# Shaping a nanobody against a biotin/lipoyl-containing protein

The target, a biotin/lipoyl-containing protein from Bacillota: MRKFNINVNGTMYEVDVEEVGGDAPVRPSVQAAKPAPKAATPKKQTPKAAVVEGQVDIKSPMPGSIFKINVSENETVEAGQVLLILEAMKMENEIVAPQAGTVSKIMVNEGVSVNTGDQLVIIE

The starting nanobody (VHH): QVQLQESGGGLVQAGGSLRLSCAASGRADSLKIMGWFRQAPGKEREFVAAVMVDYPVTYYADSVKGRFTISRDNAKNTVFLQMNSLKPEDTAVYYCAGNNYYVILRNESAVDYWGKGTQVTVSS

Predicted starting complex, target first:
Amino acid sequence: MRKFNINVNGTMYEVDVEEVGGDAPVRPSVQAAKPAPKAATPKKQTPKAAVVEGQVDIKSPMPGSIFKINVSENETVEAGQVLLILEAMKMENEIVAPQAGTVSKIMVNEGVSVNTGDQLVIIE
Amino acid sequence: QVQLQESGGGLVQAGGSLRLSCAASGRADSLKIMGWFRQAPGKEREFVAAVMVDYPVTYYADSVKGRFTISRDNAKNTVFLQMNSLKPEDTAVYYCAGNNYYVILRNESAVDYWGKGTQVTVSS
């Protein structure tokens, strides 16, 4: 058993590697049919964010998938500005900011599925 | 429950003007965006204009931009559509629409409440 220090996105990990050869997935393209790992993006695996005083929580109005995210974290937005596009029933639905503010957190990634009430964006 | 009631439709000559009104009643304080769609004979219902209830942010279809102006009177939960330079192709039933979410009323999937419609006929 070997110990490795691996740097992943600026984070150091100490891992134990067991070189048995048989249990590794033979398909490194793993889960191409299941986008859940992309929904849990390596960047943000946080629980549902609590909304603190002064923040506005933008939630999905309907079930669908995230077609495009038009803003970045720390970007300043104005009321009525399109934050992202939600595809529902083969239609593109433009989700807009309810007020001016700064994008504090983006809770979703392009391609993920969402349900009514899921957090999408937090503005402060 | 929100009820939307249109008024102001009628017959007008090409080049003329009309002003449509839509009064919201019931739980009208829950509305976030209000707007107008129209349906010409034999065609799909299409977006015309929308306005945020709490901010002076407006959206227009390209076909009406510069000719139509949407406005609101939030004290009365009423929106108006001023239609100038009317053309025969503007002939349609005009529907008031509203929703409870900050999603632009550009597609029918974004609409939570419909009015009964008012006929606008533009004669050549």

The site centred on the target strand from M91 to A97. The nanobody's CDR3 loop lay along it, with Y102 and I104 forming backbone hydrogen bonds to target V96 and E94, while CDR2 met the loops around target G80 and Q99.

Target residues are always labelled as such, and all others belong to the nanobody, numbered sequentially rather than by an antibody scheme. All structures and outcomes here were computed, not measured, and real binding may differ. Each round began from the parent sequence, the best design up to that point.

## 1. I33F and A110N

With I33F and A110N, predicted affinity decreased. F33 packed on target V96, which isoleucine had only grazed, and N110 formed a hydrogen bond to target N93, which alanine had scarcely reached. These added contacts did not explain the loss, and the pair was dropped.

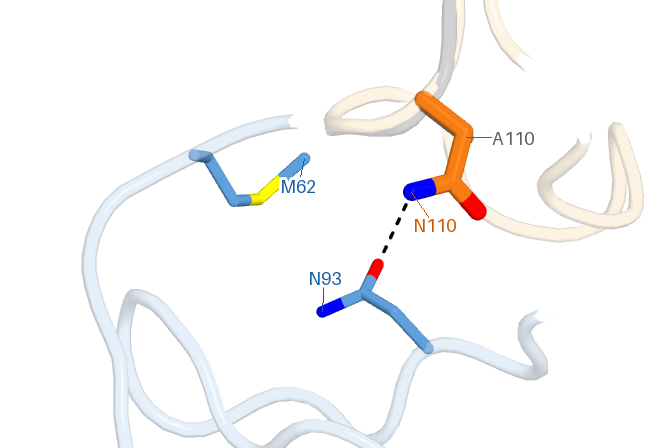
A110N is shown near target M62 and N93, with the old side chain gray, the new one orange and target residues blue. Here and below, any dashes link polar atoms that lie close in one sampled model; the description keeps to bonds found in a majority of the models.

## 2. Y101F and N107D

Y101F with N107D was predicted to bind far more weakly. F101 still lay against target P61, and D107 against target M91, but the hydrogen bond from position 107 to the backbone of target E92 disappeared. Aspartate lacks asparagine's donor group, a plausible cause, although the missing tyrosine hydroxyl may also have mattered.

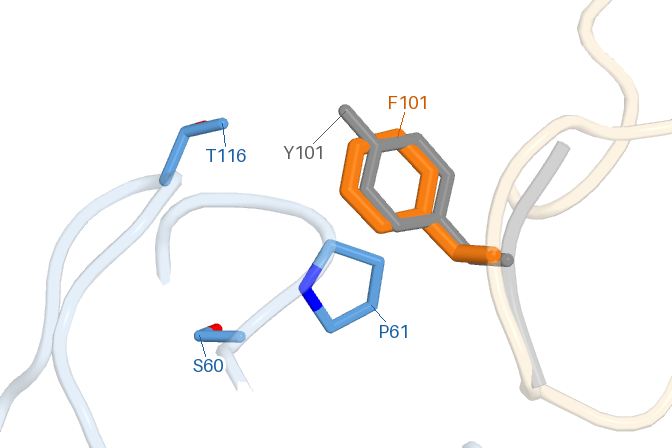
Y101F is shown beside target S60, P61 and T116.

## 3. M52L and Y102V

Computed binding went down sharply with M52L and Y102V. In the parent sequence, M52 rested on target G80, and Y102 covered target V96 and P98. The variant could not be placed reliably on the target, so its contacts were unknown and neither substitution could be singled out.

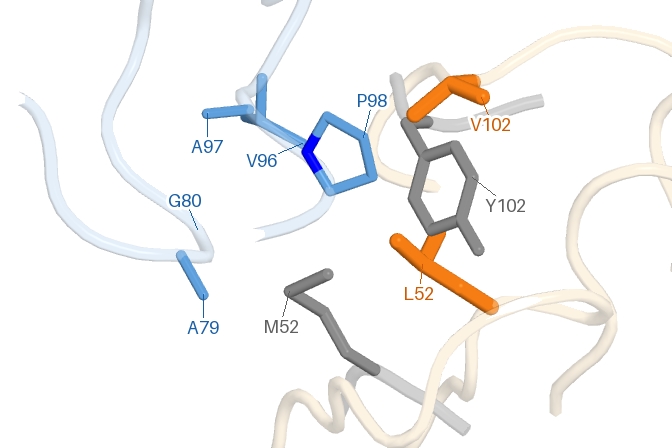
Y102V and M52L are shown with target A79, G80, V96 and P98.

## 4. Y101W and A110L

Y101W and A110L were predicted to weaken binding. Tryptophan reached beyond target P61 to target S60, T116 and G117, and leucine pressed on target M62 and N93. However, the CDR2 contacts rearranged and N107 lost its hydrogen bond to target E92, suggesting that the added bulk shifted the nanobody.

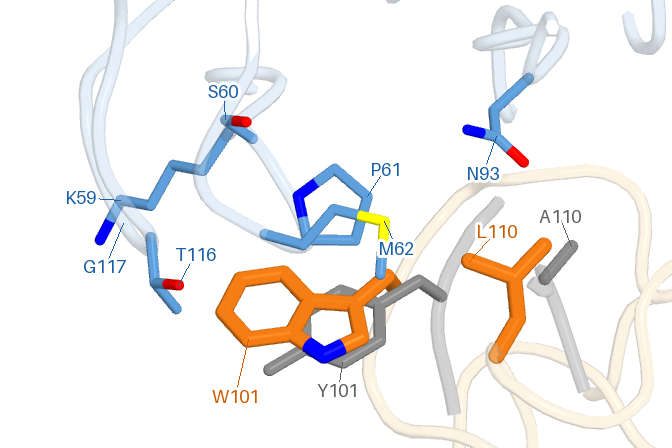
Y101W and A110L appear among target S60, P61, M62, N93 and T116.

## 5. I104Q and S109Y

The variant carrying I104Q and S109Y was expected to be a much weaker binder. Q104 kept the backbone pairing but lost isoleucine's packing on target E94 and V96. Y109 reached target M89 while giving up serine's hydrogen bond to target N93. Farther away, Y59 lost its bond to target G80, so the disturbance seemed to spread across the site.

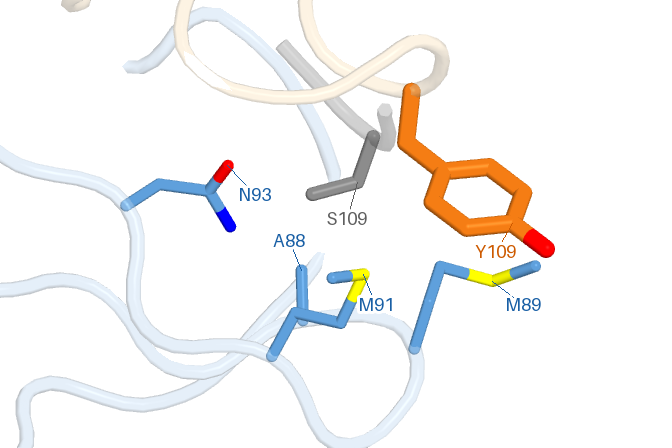
S109Y is drawn with target M89, M91 and N93.

## 6. N107G and A110D

After N107G and A110D, predicted affinity decreased steeply, and no dependable model of the complex emerged. Glycine removed the side chain that had touched target M91 and bonded to target E92, while aspartate put a charge where alanine had brushed target M62 and N93. Either could have been costly.

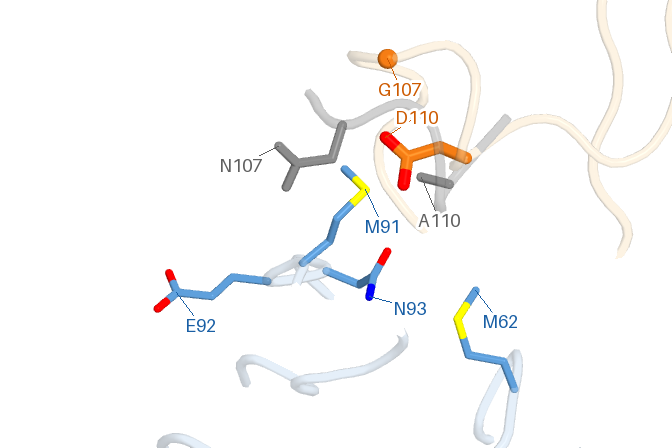
N107G and A110D are shown near target M62, M91, E92 and N93.

## 7. D54S and Y55R

D54S with Y55R was predicted to bind more tightly and became the parent sequence. Y55 had leaned on target A79 and Q99; arginine kept the latter contact and added a hydrogen bond to the backbone of target P98. M52 also moved from target G80 to target P98. Position 54 made no stable contact before or after, but removing a negative charge and adding a positive one may have suited this acidic target.

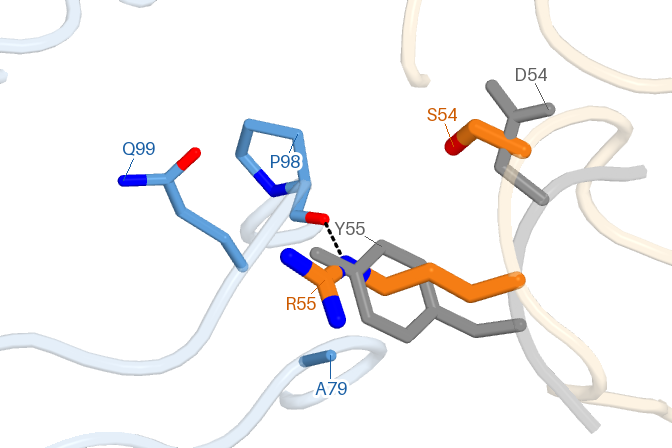
Y55R and D54S appear beside target A79, P98 and Q99.

## 8. I33F and M52L

Computed binding went up with I33F and M52L, and both were carried forward. F33 turned a marginal contact with target V96 into nonpolar packing, and L52 stayed on target P98. R55 exchanged its contacts with target P98 and Q99 for one with target A79, so its recent hydrogen bond appeared dispensable.

Both substitutions had earlier been in losing pairs. That cast suspicion on their former partners, A110N and Y102V, although the parent sequence had changed too.

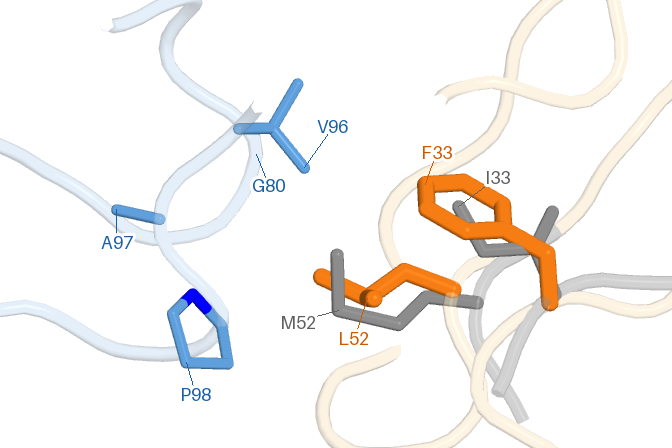
M52L and I33F are drawn with target G80, V96 and P98.

## 9. Y59Q and Y101I

Y59Q and Y101I were predicted to weaken binding greatly. Q59 lost tyrosine's hydrogen bond to the backbone of target G80, and I101 touched target P61 but no longer target S60. L52, V57 and V103 also lost packing. The shorter side chains probably could not span the gaps that the tyrosines had bridged.

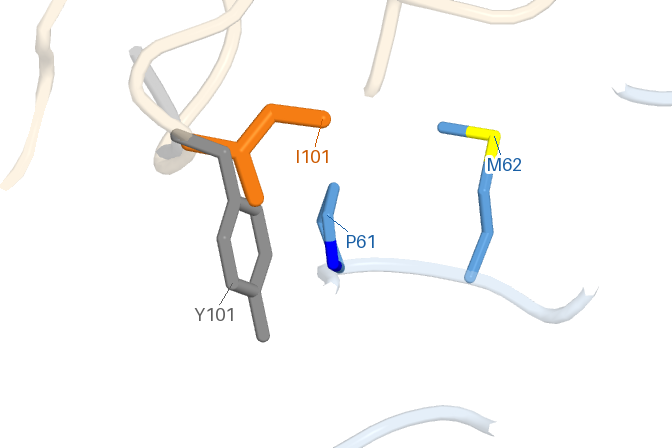
Y101I is shown next to target P61 and M62.

## 10. F33V and Y102I

With F33V and Y102I, the nanobody was expected to be a far weaker binder. Both aromatic rings had rested on target V96, and Y102 by now also covered target I58 as well as target P98. The variant's placement was too uncertain to interpret, but two smaller side chains may have left this nonpolar patch poorly covered.

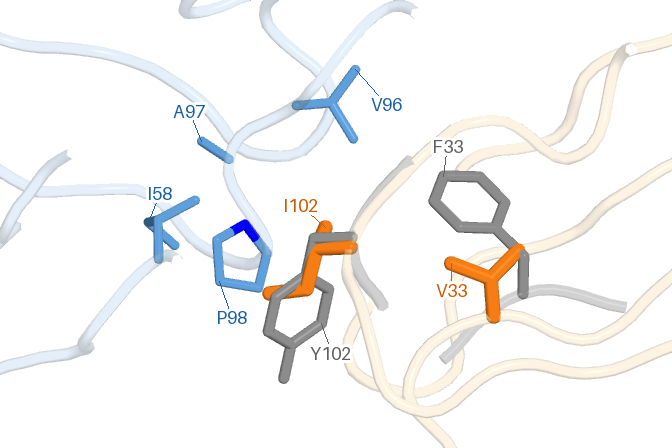
Y102I and F33V appear with target I58, V96 and P98.

## 11. N99T and N107H

Predicted affinity increased with N99T and N107H, which joined the parent sequence. Histidine, which like asparagine can donate a hydrogen bond, preserved both the packing on target M91 and the bond to the backbone of target E92. Position 99 had no lasting target contact in either form. L52 gained target A79 while S109 lost its bond to target N93, leaving the improvement without a clear explanation.

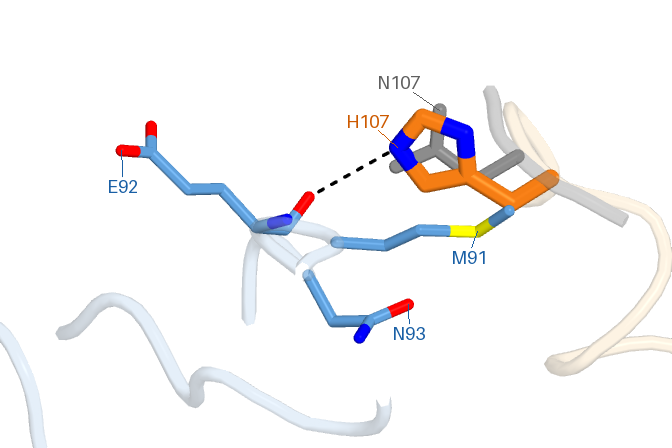
N107H is shown beside target M91, E92 and N93.

## 12. I104R and R106K

The I104R and R106K variant was predicted to bind more weakly. The salt bridge to target E94 effectively moved: R104 formed one, while the shorter K106 hardly reached that residue. Both position 104 and Y102 lost their packing on target V96, suggesting that a relocated charge pair could not replace nonpolar contact.

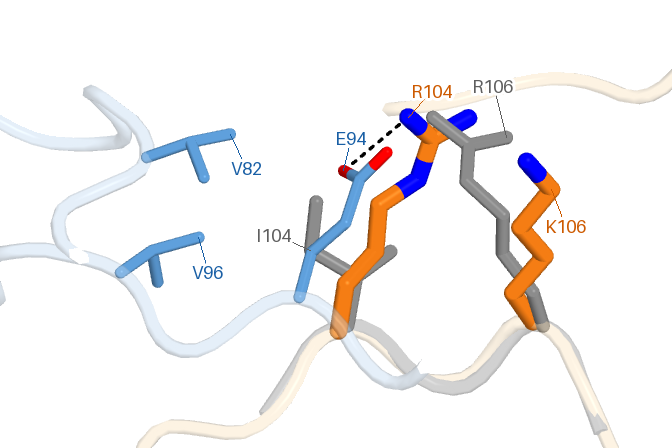
I104R and R106K are drawn near target V82, E94 and V96.

## 13. F33L and I104E

With F33L and I104E, computed binding went down. Leucine did not maintain phenylalanine's contact with target V96. E104 retained the backbone bond and packing but brought a negative charge close to target E94, on which R106 no longer packed. Repulsion and the lost ring were both plausible causes.

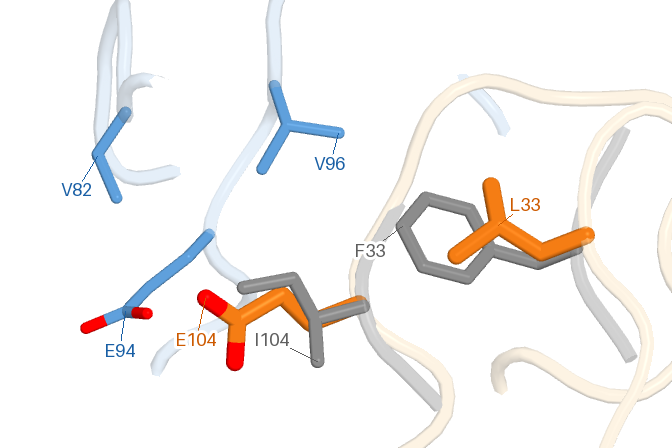
I104E and F33L are shown with target V82, E94 and V96.

## 14. S54T and Y102I

S54T together with Y102I was predicted to weaken binding substantially. In the parent sequence, S54 had by now settled against target P98 and bonded to its backbone; threonine kept only the bond. I102 preserved tyrosine's contacts with target V96 and P98 but missed target I58. Intact backbone pairing was apparently not enough.

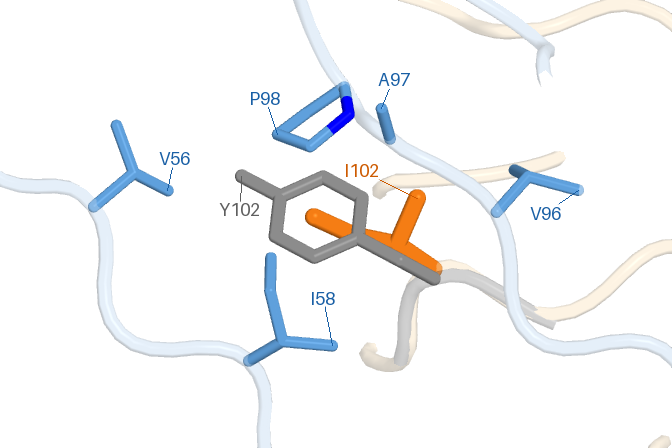
Y102I appears among target V56, I58, V96 and P98.

## 15. Y102L and I104T

Y102L and I104T gave what was expected to be a weaker binder. Leucine still reached target I58 and P98, and threonine added a hydrogen bond to target E94. Both backbone bonds survived, yet neither new residue packed on target V96, which again pointed to the value of covering that valine.

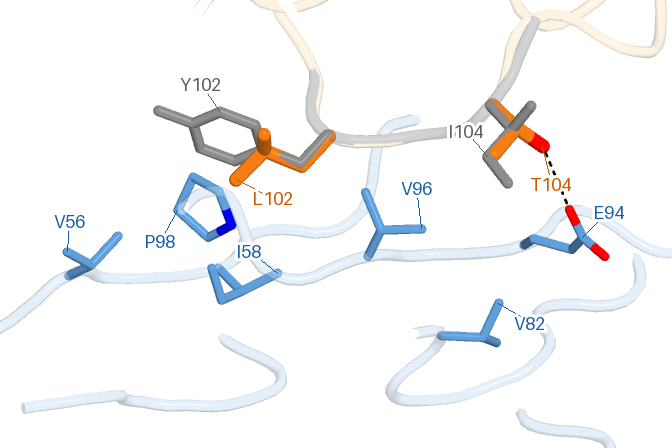
Y102L and I104T are drawn with target I58, E94, V96 and P98.

## 16. V53W and A110N

Predicted affinity decreased with V53W and A110N. Neither valine nor tryptophan at position 53 engaged the target consistently, and N110 again bonded to target N93. The contacts offered no explanation, though this repeat of round 1 hinted that the bond might not repay the cost of stripping water from asparagine.

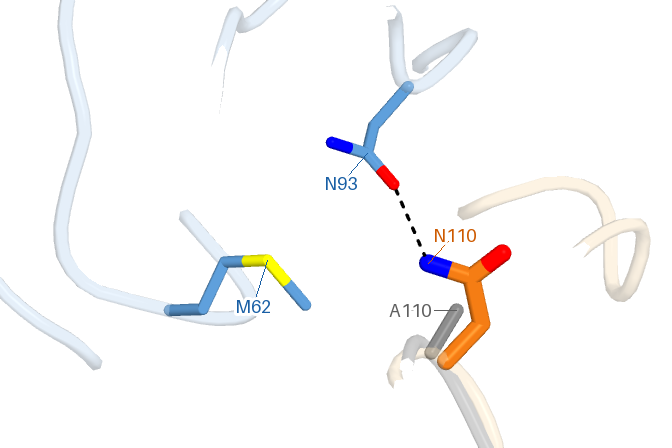
A110N is shown beside target M62 and N93.

## 17. S54W and Y101V

S54W with Y101V was predicted to bind much more weakly. W54 lost serine's hydrogen bond and packing at target P98, while V101 kept target P61 but lost target S60. L52, V57 and Y102 shed contacts as well. Tryptophan may have been too large for its place, and valine too short.

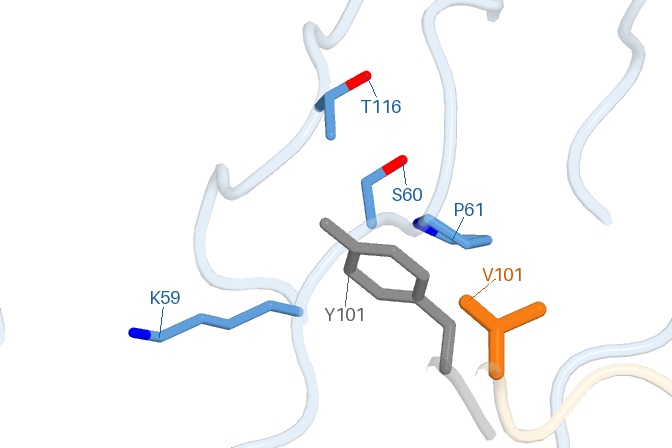
Y101V appears near target K59, S60, P61 and T116.

## The final design

The best design came from round 11: QVQLQESGGGLVQAGGSLRLSCAASGRADSLKFMGWFRQAPGKEREFVAAVLVSRPVTYYADSVKGRFTISRDNAKNTVFLQMNSLKPEDTAVYYCAGTNYYVILRHESAVDYWGKGTQVTVSS

It carried I33F, M52L, D54S, Y55R, N99T and N107H. It was predicted to bind far more tightly than the starting nanobody, with a confidently modelled interface.

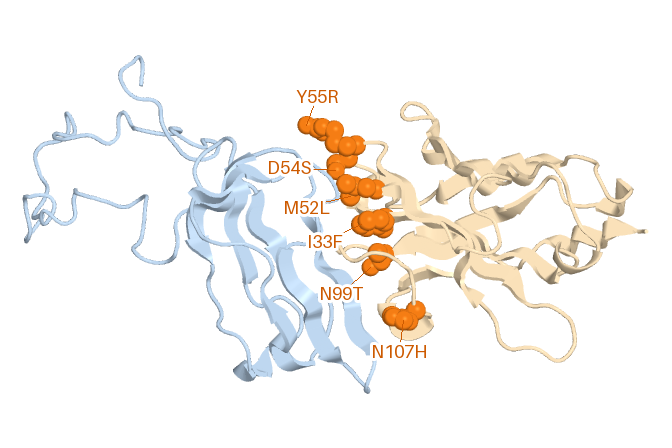
The whole final complex is shown with the target pale blue, the nanobody pale orange and the side chains that differ from the start as orange spheres.

## What this target wants from a binder

Substitutions always came in pairs, so preferences at single positions remain inferences. The predictions favored a CDR3 that paired its backbone with target E94 and V96 and covered the neighbouring nonpolar surface. Aromatic F33 and Y102 and aliphatic I104 converged on target V96, while Y101 and V103 rested on target P61. Along the strand, the favored residues were arginine at 106, for the salt bridge to target E94, and a hydrogen-bond donor such as histidine at 107, for the backbone of target E92.

In CDR2, the predictions favored nonpolar L52 and V57, with R55, around target A79, a small serine at 54 against target P98, and a tyrosine at 59 that reached the backbone of target G80. They argued against smaller aliphatic residues at 102, polar or charged ones at 104, aspartate or glycine at 107, replacing Y101, and enlarging S54 or A110.